# An antibody Fv against a PqqD family protein

The target is a PqqD family protein from Actinomycetes, and the sequence used here may represent a single domain of it. The site consists mainly of β-strands and their connecting loops.

Target sequence: MSEEPTIRLRPGAVSWREAEGEVIALDLGTSDYLGVNATGAALWTRIAEGSTEAELVGVLQAQFDVSADRAAADVAAFVGDLRTRGLLET

Starting Fv, heavy and light chains: VH: QVQLLQGGAGLLKPSETLSLTCAVYGGSIRDMIVSWIRQPPGKGLEWIGEINNSERTNYNPSLESRISISVDTSKNQVFLRVRFVTAADTAVYFCSGIGSPEDSGEPEEIWGQGTMVTVSS VL: DIVMTQSPLSLPVTPGEPASISCRSSQSLRKILGYSALVWYLQKPGQAPHLLIYLASIRASGVPGRFSGSGSGTDFTLKISRVEVEDVGVYYCMQSRQRPHTFGQGTKLEIK

Backbone model:
């Protein structure tokens, strides 16, 4: 049985675009801009489509040659930040 | 596609309250930030303020004491009120919206047609 | 408030020639990943402004490729590689780095 929830951006939460491997987002509920570097942008684009934490870890390992432990920590921090900002579907 | 259509009274006397509407068609105000901008005849543009999709407002400090921006989500409309108008408030008033009507989240900016407001001297 | 200064304020151009408009801010507009919160608008006669360029250099959807934006920090330029008659109007830069958002004075581009 799967224990991995789907992580997805909340509809209407942000207006965003990808530019040169990075993401620039406008939080439509706070009027604040977010900048997301290349590492975070790789996660962001997958989260926009819906993804699991395990898939996100795999994305970092495949694209950035980092250890599994480092990738898991980075994913947890990134997802945690998005959740704190209220940008994720609940 | 998304359109912003403006309405409201255009001729006022000093000390009256200006009331303008901005109606959103082909999209939802829940998916955008709506701003008000004005342009006195023959002059440049002045940002008045904005309301985001959490109904939070940011106002130009120069006007803050006299203005309010509000939304009626059931009518898909945003409102601007400017109290105690003077001749200095004579301008074309525009609403503009920024947000994404698509799942991609890519930004789109649309402007209303403008409403001429004249305050007699 | 951030003061935005445009030059020139009047720009007569012959169709087919290039045009360049300068915009300078009183403080840095860098905000996100080194991008500058600088927008260019064109207001054609009798119309509302419409977006040309955002984040200093990103062309909005539907804007012809002859328009380009460059610069960062405090100095910005809008270029039109070959002016067409339909480009007539007033060009404004605007900063969205902080509230209140503020505009330059405008540059009137006209056919000489």
């Amino acid at each position: 049985m799967s224990e991995e929830p789907t992580i997805r951006l909340r509809p209407g939460a942000v207006s965003w675009r990808e530019a040169e491997g990075e993401v620039i987002a406008l939080d439509l509920g706070t009027s604040d801009y977010l900048g997301v570097n290349a590492t975070g942008a790789a996660l962001w684009t997958r989260i926009a489509e819906g993804s699991t934490e395990a898939e996100l870890v795999g994305v970092l390992q495949a694209q950035f040659d980092v250890s599994a432990d480092r990738a898991a920590a980075d994913v947890a921090a990134f997802v945690g930040d998005l959740r704190t900002r209220g940008l994720l579907e609940t | 596609q998304v359109q912003l259509l403006q309405g409201g009274a255009g001729l006022l006397k000093p000390s009256e309250t200006l009331s303008l509407t901005c109606a959103v068609y082909g999209g939802s105000i829940r998916d955008m930030i709506v701003s008000w901008i004005r342009q006195p005849p023959g002059k440049g543009l002045e940002w008045i303020g904005e309301i985001n999709n959490s109904e939070r407002t940011n106002y130009n400090p120069s006007l803050e004491s006299r203005i309010s921006i509000s939304v009626d989500t059931s009518k898909n409309q945003v409102f601007l009120r400017v109290r105690f108008v003077t001749a200095a408030d004579t301008a074309v008033y525009f609403c503009s919206g920024i947000g994404s009507p698509e799942d991609s989240g890519e930004p789109e900016e649309i402007w209303g047609q403008g409403t001429m407001v004249t305050v007699s001297s | 408030d951030i003061v935005m200064t445009q030059s020139p304020l009047s720009l007569p151009v012959t169709p087919g020639e290039p045009a360049s408009i300068s915009c300078r801010s009183s403080q840095s507009l860098r905000k996100i990943l080194g991008y500058s919160a600088l927008v260019w608008y064109l207001q054609k006669p009798g119309q509302a402004p419409h977006l040309l360029i955002y984040l200093a250099s990103i062309r909005a959807s539907g804007v012809p490729g002859r328009f380009s934006g460059s610069g960062s920090g405090t100095d910005f330029t809008l270029k039109i590689s070959r002016v067409e008659v339909e480009d007539v109007g007033v060009y404004y830069c605007m900063q969205s780095r902080q509230r209140p958002h503020t505009f330059g004075q405008g540059t009137k581009l006209e056919i000489k």

All structures and binding effects described here are predicted by computation, and none has been measured. Numbering is sequential along each chain, and binder residues are marked heavy or light. Each trial alters the parent, meaning the best design up to that point, and is compared with it.

At the start, CDR-H2 meets the target loop at L28 and G29, while CDR-H3 pairs its backbone with target W16. The light chain covers target R17, E22, I24 and Y33.

## The heavy chain around the G29 loop

Trial 1 makes the change heavy S54Y. The serine, in CDR-H2, rests against target G29 and hydrogen-bonds to its backbone. Bearing this substitution, the binder is predicted to bind far less strongly. No reliable pose emerges, but a large ring plausibly cannot fit where a small hydroxyl reaches the target's main chain.

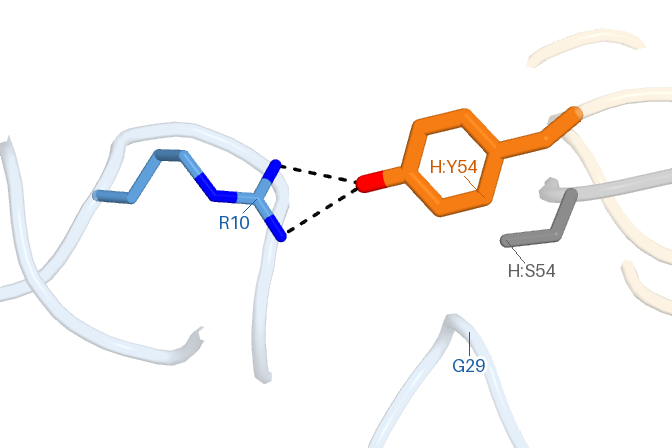
Heavy S54Y beside target R10 and G29, with the old side chain gray, the new one orange and target residues blue. Only one of the repeated predictions is pictured each time, with dashes for its possible hydrogen bonds; the text goes by what most predictions agree on, which may be fewer bonds.

Trial 2 combines heavy N53T, heavy G105E and light Y35F. Heavy N53 hydrogen-bonds to the backbone of target G12, L28 and G29, heavy G105 pairs with the backbone of target W16, and light Y35 lies against target I24. According to the structural model, the combination greatly decreases binding. The Fv cannot be placed with confidence, and the loss cannot be assigned to any one change.

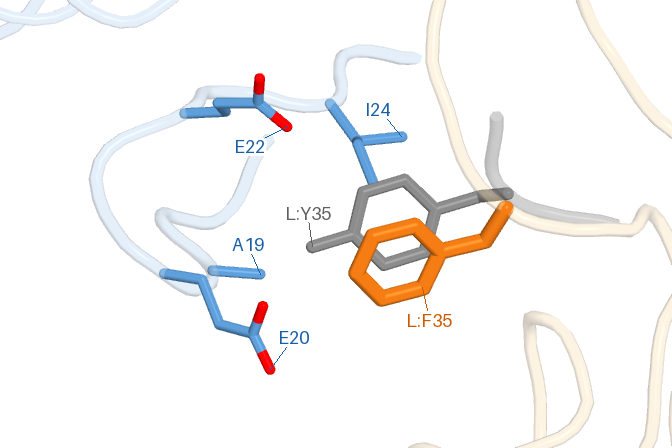
Light Y35F, laid onto the parent's pose, with target A19, E20, E22 and I24.

Trial 3 introduces heavy D31T in CDR-H1, where the aspartate only grazes target G12 and L28. Relative to the parent, the variant is expected to bind about the same. The threonine brushes target L28, and heavy S100 gains a hydrogen bond to target S15. So marginal a position probably has little need of its charge.

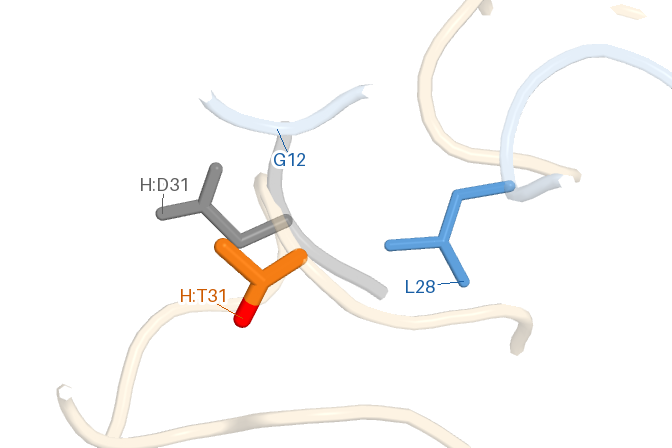
Heavy D31T with target G12 and L28.

Trial 4 tests heavy N52L. This CDR-H2 asparagine sits against target G29 and hydrogen-bonds to its backbone and to target S31. Once leucine is in the sequence, predicted affinity is lower. The pose is uncertain, but a leucine side chain cannot form hydrogen bonds, which likely matters against this polar loop. The starting design remains the parent.

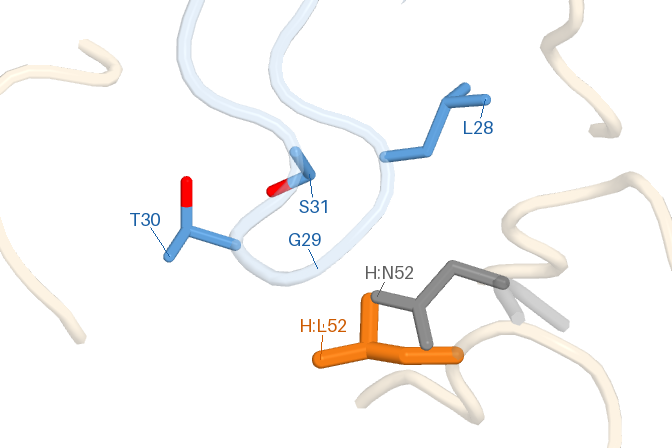
Heavy N52L with target L28, G29, T30 and S31.

## The strand at W16 and R17

Trial 5 makes light I58F in CDR-L2, where the isoleucine contacts target R17. For this change, modelled binding improves greatly. The phenylalanine keeps that contact and also reaches target A19. Elsewhere, heavy S100 meets target S15 and light K31 meets target Y33, while heavy P107 leaves target R17. A broad, flat ring probably covers the arginine and the nearby alanine methyl better than a branched chain does. The change is carried forward.

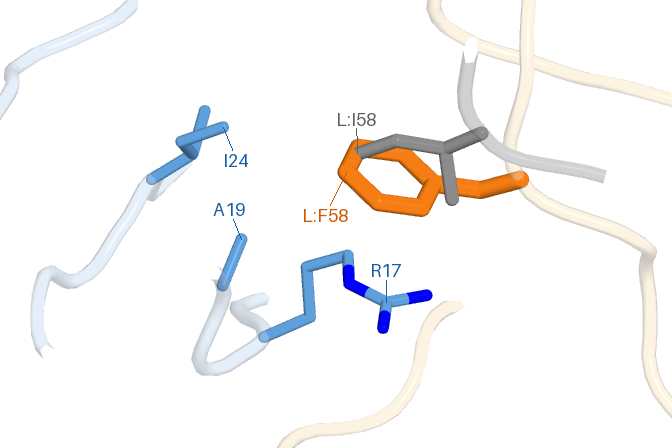
Light I58F with target R17, A19 and I24.

Trial 6 pairs heavy D31E with heavy G105Y. In the parent, the aspartate touches target G12 and the glycine offers only backbone pairing with target W16. With both substitutions, the binder is predicted to bind more strongly, and it becomes the parent.

Heavy E31 still touches target G12, and heavy S100 now hydrogen-bonds to target S15 in place of simple packing. Heavy Y105 retains the backbone pairing, lies against target W16 and hydrogen-bonds to the backbone of target A48. Added aromatic packing is a plausible explanation, although neither change is tested alone.

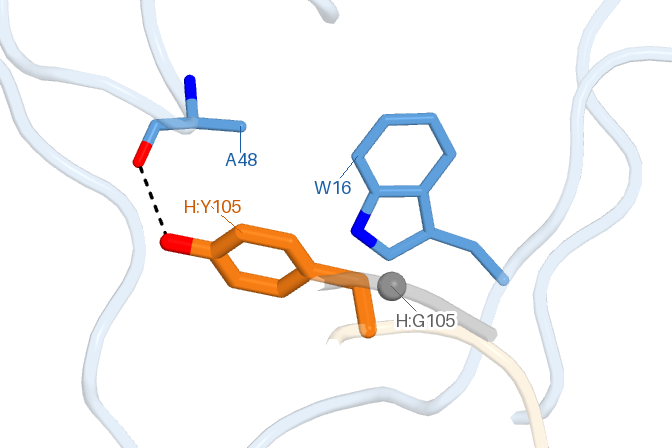
Heavy G105Y with target W16 and A48.

## CDR-H2 and CDR-L1

Trial 7 makes heavy N52T, replacing the asparagine that bonds to target S31 and the backbone of target G29. In the structural model, this increases binding, and the change is kept. Threonine preserves the contacts with target G29 and adds packing against T30. It gives up target S31, whose side chain and backbone now bond to light R99 of CDR-L3. Taken with the leucine result, this suggests that the position suits a compact residue able to hydrogen-bond.

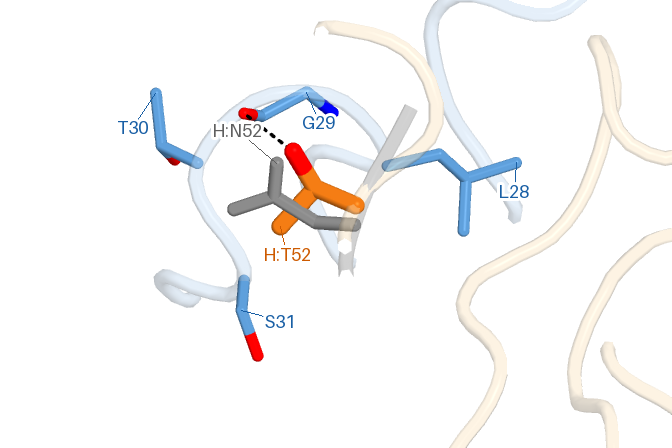
Heavy N52T with target L28, G29, T30 and S31.

Trial 8 places light L33K in CDR-L1, where the leucine rests on target E22 and G35. Compared with the parent, it is predicted to bind about equally, and it is not adopted. The lysine forms a salt bridge with target E22 and still touches G35. The cost of stripping water from the charges may cancel their attraction.

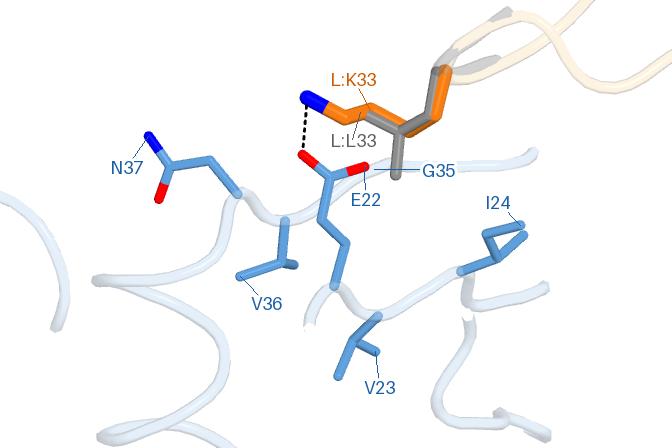
Light L33K with target E22, G35 and neighboring residues.

Trial 9 combines heavy T52V, heavy I98Q and light Y35F. Heavy T52 engages target G29 and T30, heavy I98 in CDR-H3 contacts target L26, and light Y35 now covers target A19 and I24. With these changes in place, computed affinity is far lower, and no dependable pose is found. Hydroxyls disappear from heavy 52 and light 35 while a nonpolar contact turns polar, and any of these could contribute.

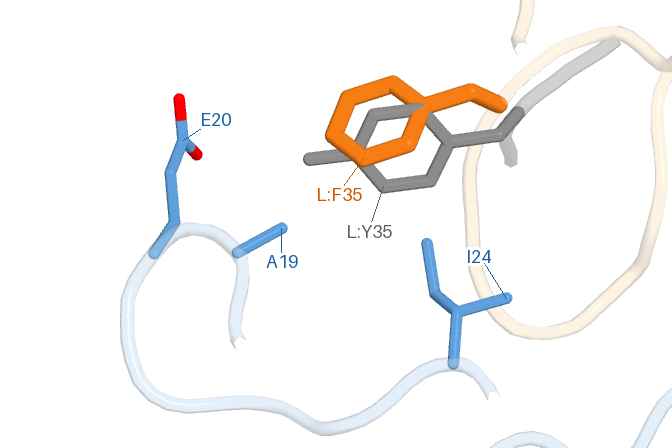
Light Y35F, laid onto the parent's pose, with target A19, E20 and I24.

## The strand surface and its bordering loops

Trial 10 joins heavy Y105E to light I32Y. Heavy Y105 holds target W16 through backbone pairing and packing, while light I32 in CDR-L1 lies along target Y33, L34 and G35. For this pair, predicted binding deteriorates sharply.

The glutamate still touches target W16 but loses the backbone pairing, and the new tyrosine only skims target I24, L34 and G35. Heavy S100 trades its hydrogen bonds to target S15 for packing, heavy P107 loses contact with that serine, and light L33 gains target V36. Both altered sites appear to loosen, so either could be responsible.

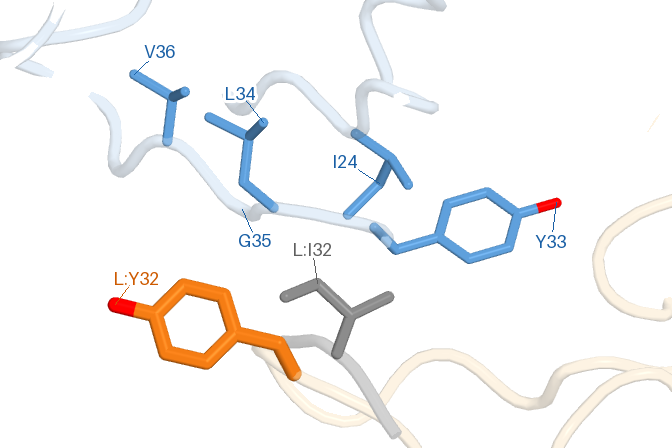
Light I32Y with target I24, Y33, L34, G35 and V36.

Trial 11 makes heavy N53G, heavy Y105R and light Y35T. Heavy N53 bonds to the backbone of target G12, L28 and G29, heavy Y105 holds target W16, and light Y35 covers target A19 and I24. Carrying these substitutions, the binder is expected to bind much less strongly. Its placement is unresolved. Losing the amide or either aromatic ring could account for the result.

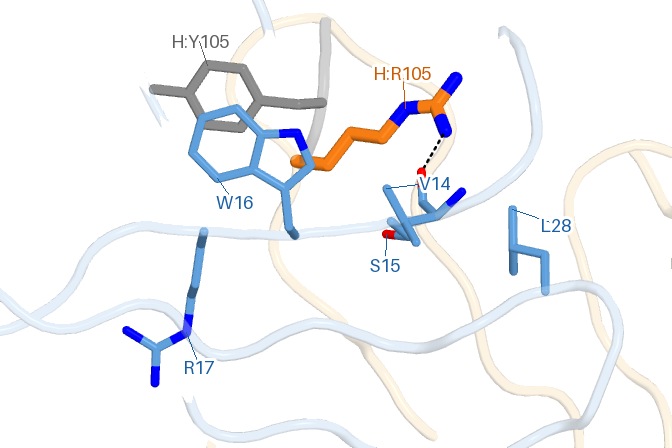
Heavy Y105R with target V14, S15, W16, R17 and L28.

Trial 12 tests light F58E, replacing the ring that spans target R17 and A19. According to the model, this decreases binding. The glutamate forms a salt bridge with target R17 but no longer covers A19. Contacts also lapse between heavy E31 and target G12, light K31 and target Y33, and light I32 and target G35. Broad packing seems to be worth more here than a complementary charge.

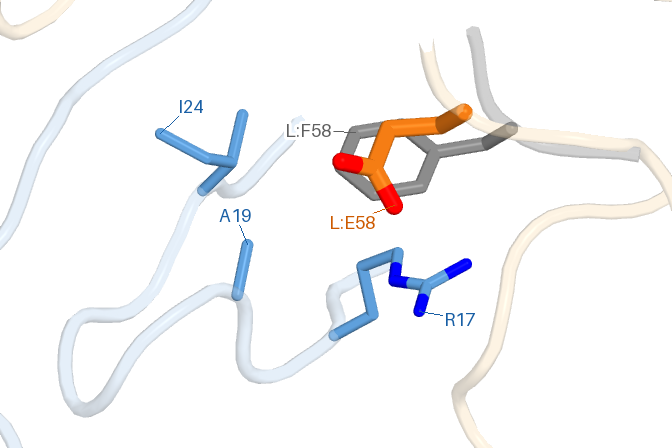
Light F58E with target R17, A19 and I24.

Trial 13 introduces heavy E31K, reversing the charge of a residue that touches target G12. Relative to the parent, predicted binding is about the same. Lysine makes the same contact, which supports the view that charge matters little at this position.

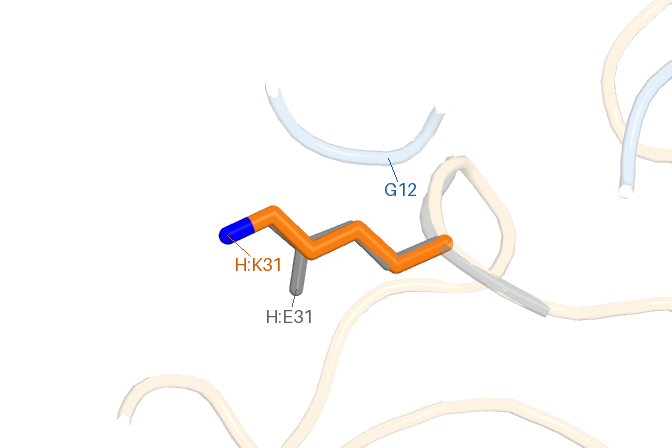
Heavy E31K with target G12.

Trial 14 combines heavy I33W and heavy Y105T. The CDR-H1 isoleucine nestles among target L26, L28 and S31, and the tyrosine holds target W16. Once both changes are present, modelled affinity is much lower, with no trustworthy pose. Tryptophan may crowd its site and threonine may cover target W16 poorly, but the effects cannot be separated. The parent is still the design from trial 7.

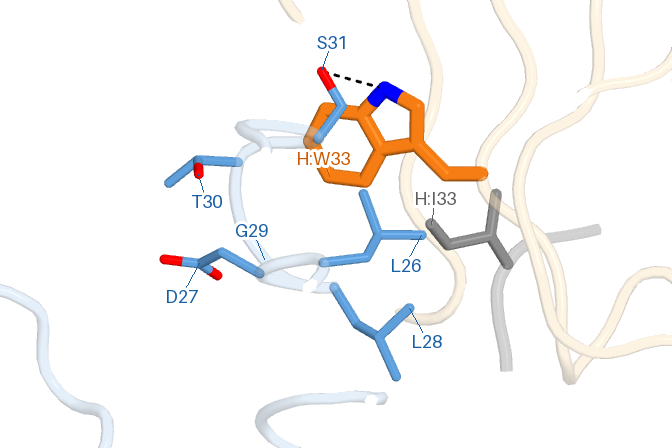
Heavy I33W with target L26 through S31.

## The light-chain surface and CDR-H3

Trial 15 brings together heavy P101D, light I32V and light L33K. The CDR-H3 proline has no persistent target contact. Light I32 lies along target Y33, L34 and G35, and light L33 touches target E22 and G35. For this set, predicted binding improves, and all three changes are carried forward.

Light V32 now contacts target I24 and Y33, while light K33 forms a salt bridge with target E22 and lies against G35 and V36. Heavy D101 still has no lasting contact. Light L55 gains target Y33, and heavy S100 packs against target S15 while exchanging a backbone hydrogen bond there for one to target V14. Heavy I33 and I98 both lose target L26.

Because light L33K alone is neutral in the same parent, the gain appears to need at least one of the other changes. The smaller valine may let CDR-L1 settle differently, or the loss of proline may relax CDR-H3.

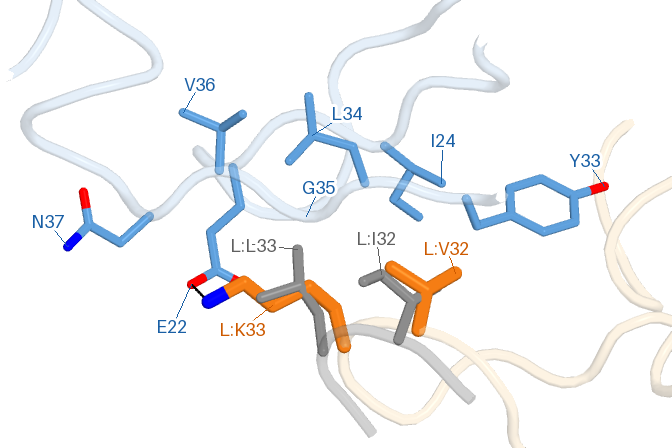
Light L33K and I32V with target E22, I24 and Y33 through N37.

Trial 16 makes light Y54W at a framework position that lies against target R17 and hydrogen-bonds to it. Bearing tryptophan, the binder has essentially unchanged predicted strength, and the parent stays. Packing survives without the hydrogen bond, so either that bond contributes little or the larger ring may compensate.

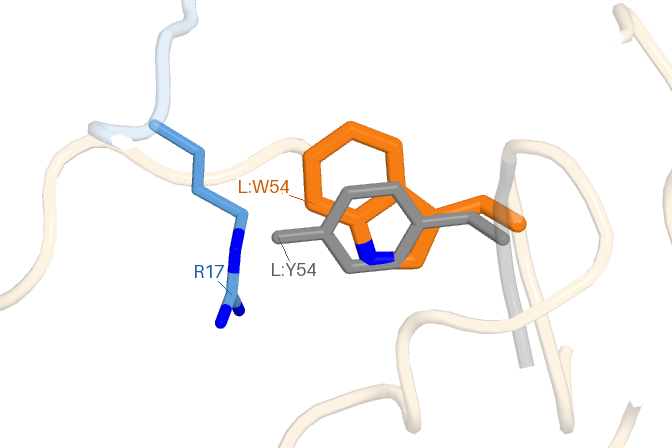
Light Y54W with target R17.

Trial 17 tests heavy S104N in CDR-H3, where the serine only brushes target W16. According to the model, binding is largely unaffected, and the change is not kept. The asparagine makes equally faint contact, probably leaving its amide without a useful partner.

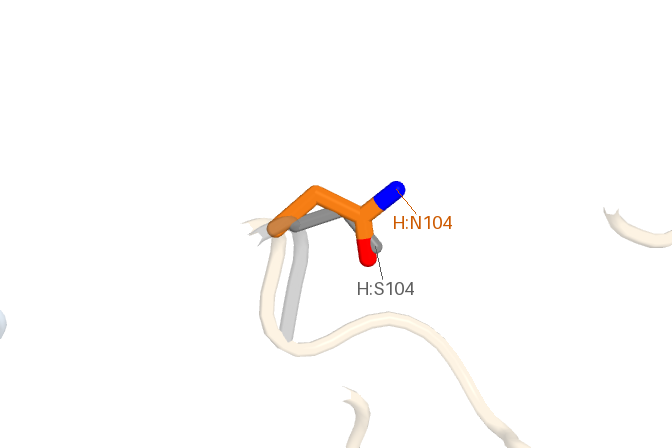
Heavy S104N, with no target residue near enough to be drawn.

Trial 18 introduces light S96D in CDR-L3, where the serine grazes target Y33. Relative to the parent, the variant is expected to bind about the same, and the parent is retained. The aspartate packs against target Y33 and hydrogen-bonds to it. These contacts alone do not explain the result, though partly burying a carboxylate may offset them.

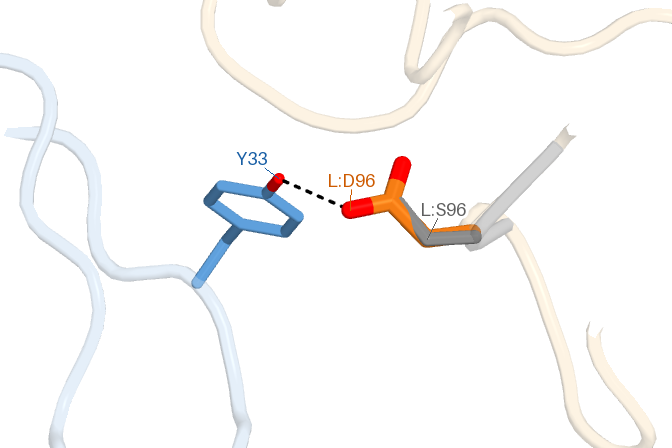
Light S96D with target Y33.

## The assembled interface

The best design is the one from trial 15, which is predicted to bind far better than the start and has a confidently modelled interface. It carries heavy D31E, N52T, P101D and G105Y, with light I32V, L33K and I58F.

Final sequence: VH: QVQLLQGGAGLLKPSETLSLTCAVYGGSIREMIVSWIRQPPGKGLEWIGEITNSERTNYNPSLESRISISVDTSKNQVFLRVRFVTAADTAVYFCSGIGSDEDSYEPEEIWGQGTMVTVSS VL: DIVMTQSPLSLPVTPGEPASISCRSSQSLRKVKGYSALVWYLQKPGQAPHLLIYLASFRASGVPGRFSGSGSGTDFTLKISRVEVEDVGVYYCMQSRQRPHTFGQGTKLEIK

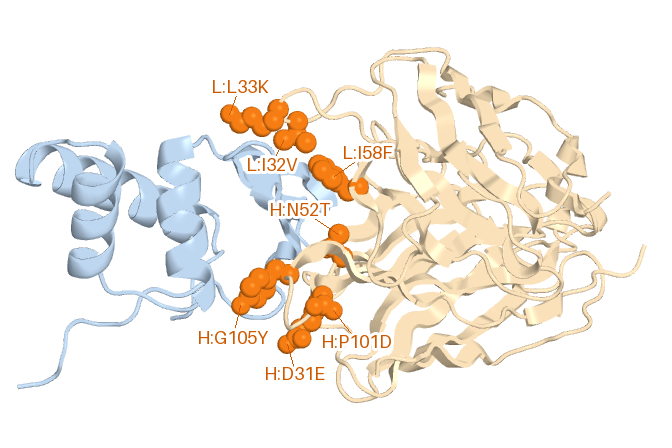
The final complex, with the target pale blue, the binder pale orange and side chains that differ from the start as orange spheres.

## What the target asks of a binder

At the target loop from L28 to S31, the predictions favor compact hydrogen-bonding residues: threonine at heavy 52, asparagine at heavy 53 and serine at heavy 54, supported by heavy E50 and light R99. Along the target strand from W16 to A19, they favor aromatic cover with backbone pairing intact. Phenylalanine at light 58 is the clearest case, and light 54 accepts tyrosine or tryptophan. Support for tyrosine at heavy 105 comes only from combined changes, as does that for light V32, K33 and Y35 around target E22, I24 and Y33.

The predictions disfavor a bulky ring at heavy 54, leucine at heavy 52 and glutamate at light 58. Less directly, they caution against enlarging heavy 33 or light 32, or making heavy 98 polar. Heavy 31, heavy 104 and light 96 tolerate the single changes tried without benefit. On this surface, close fit and hydrogen bonds to the backbone appear to serve predicted binding better than an added salt bridge alone.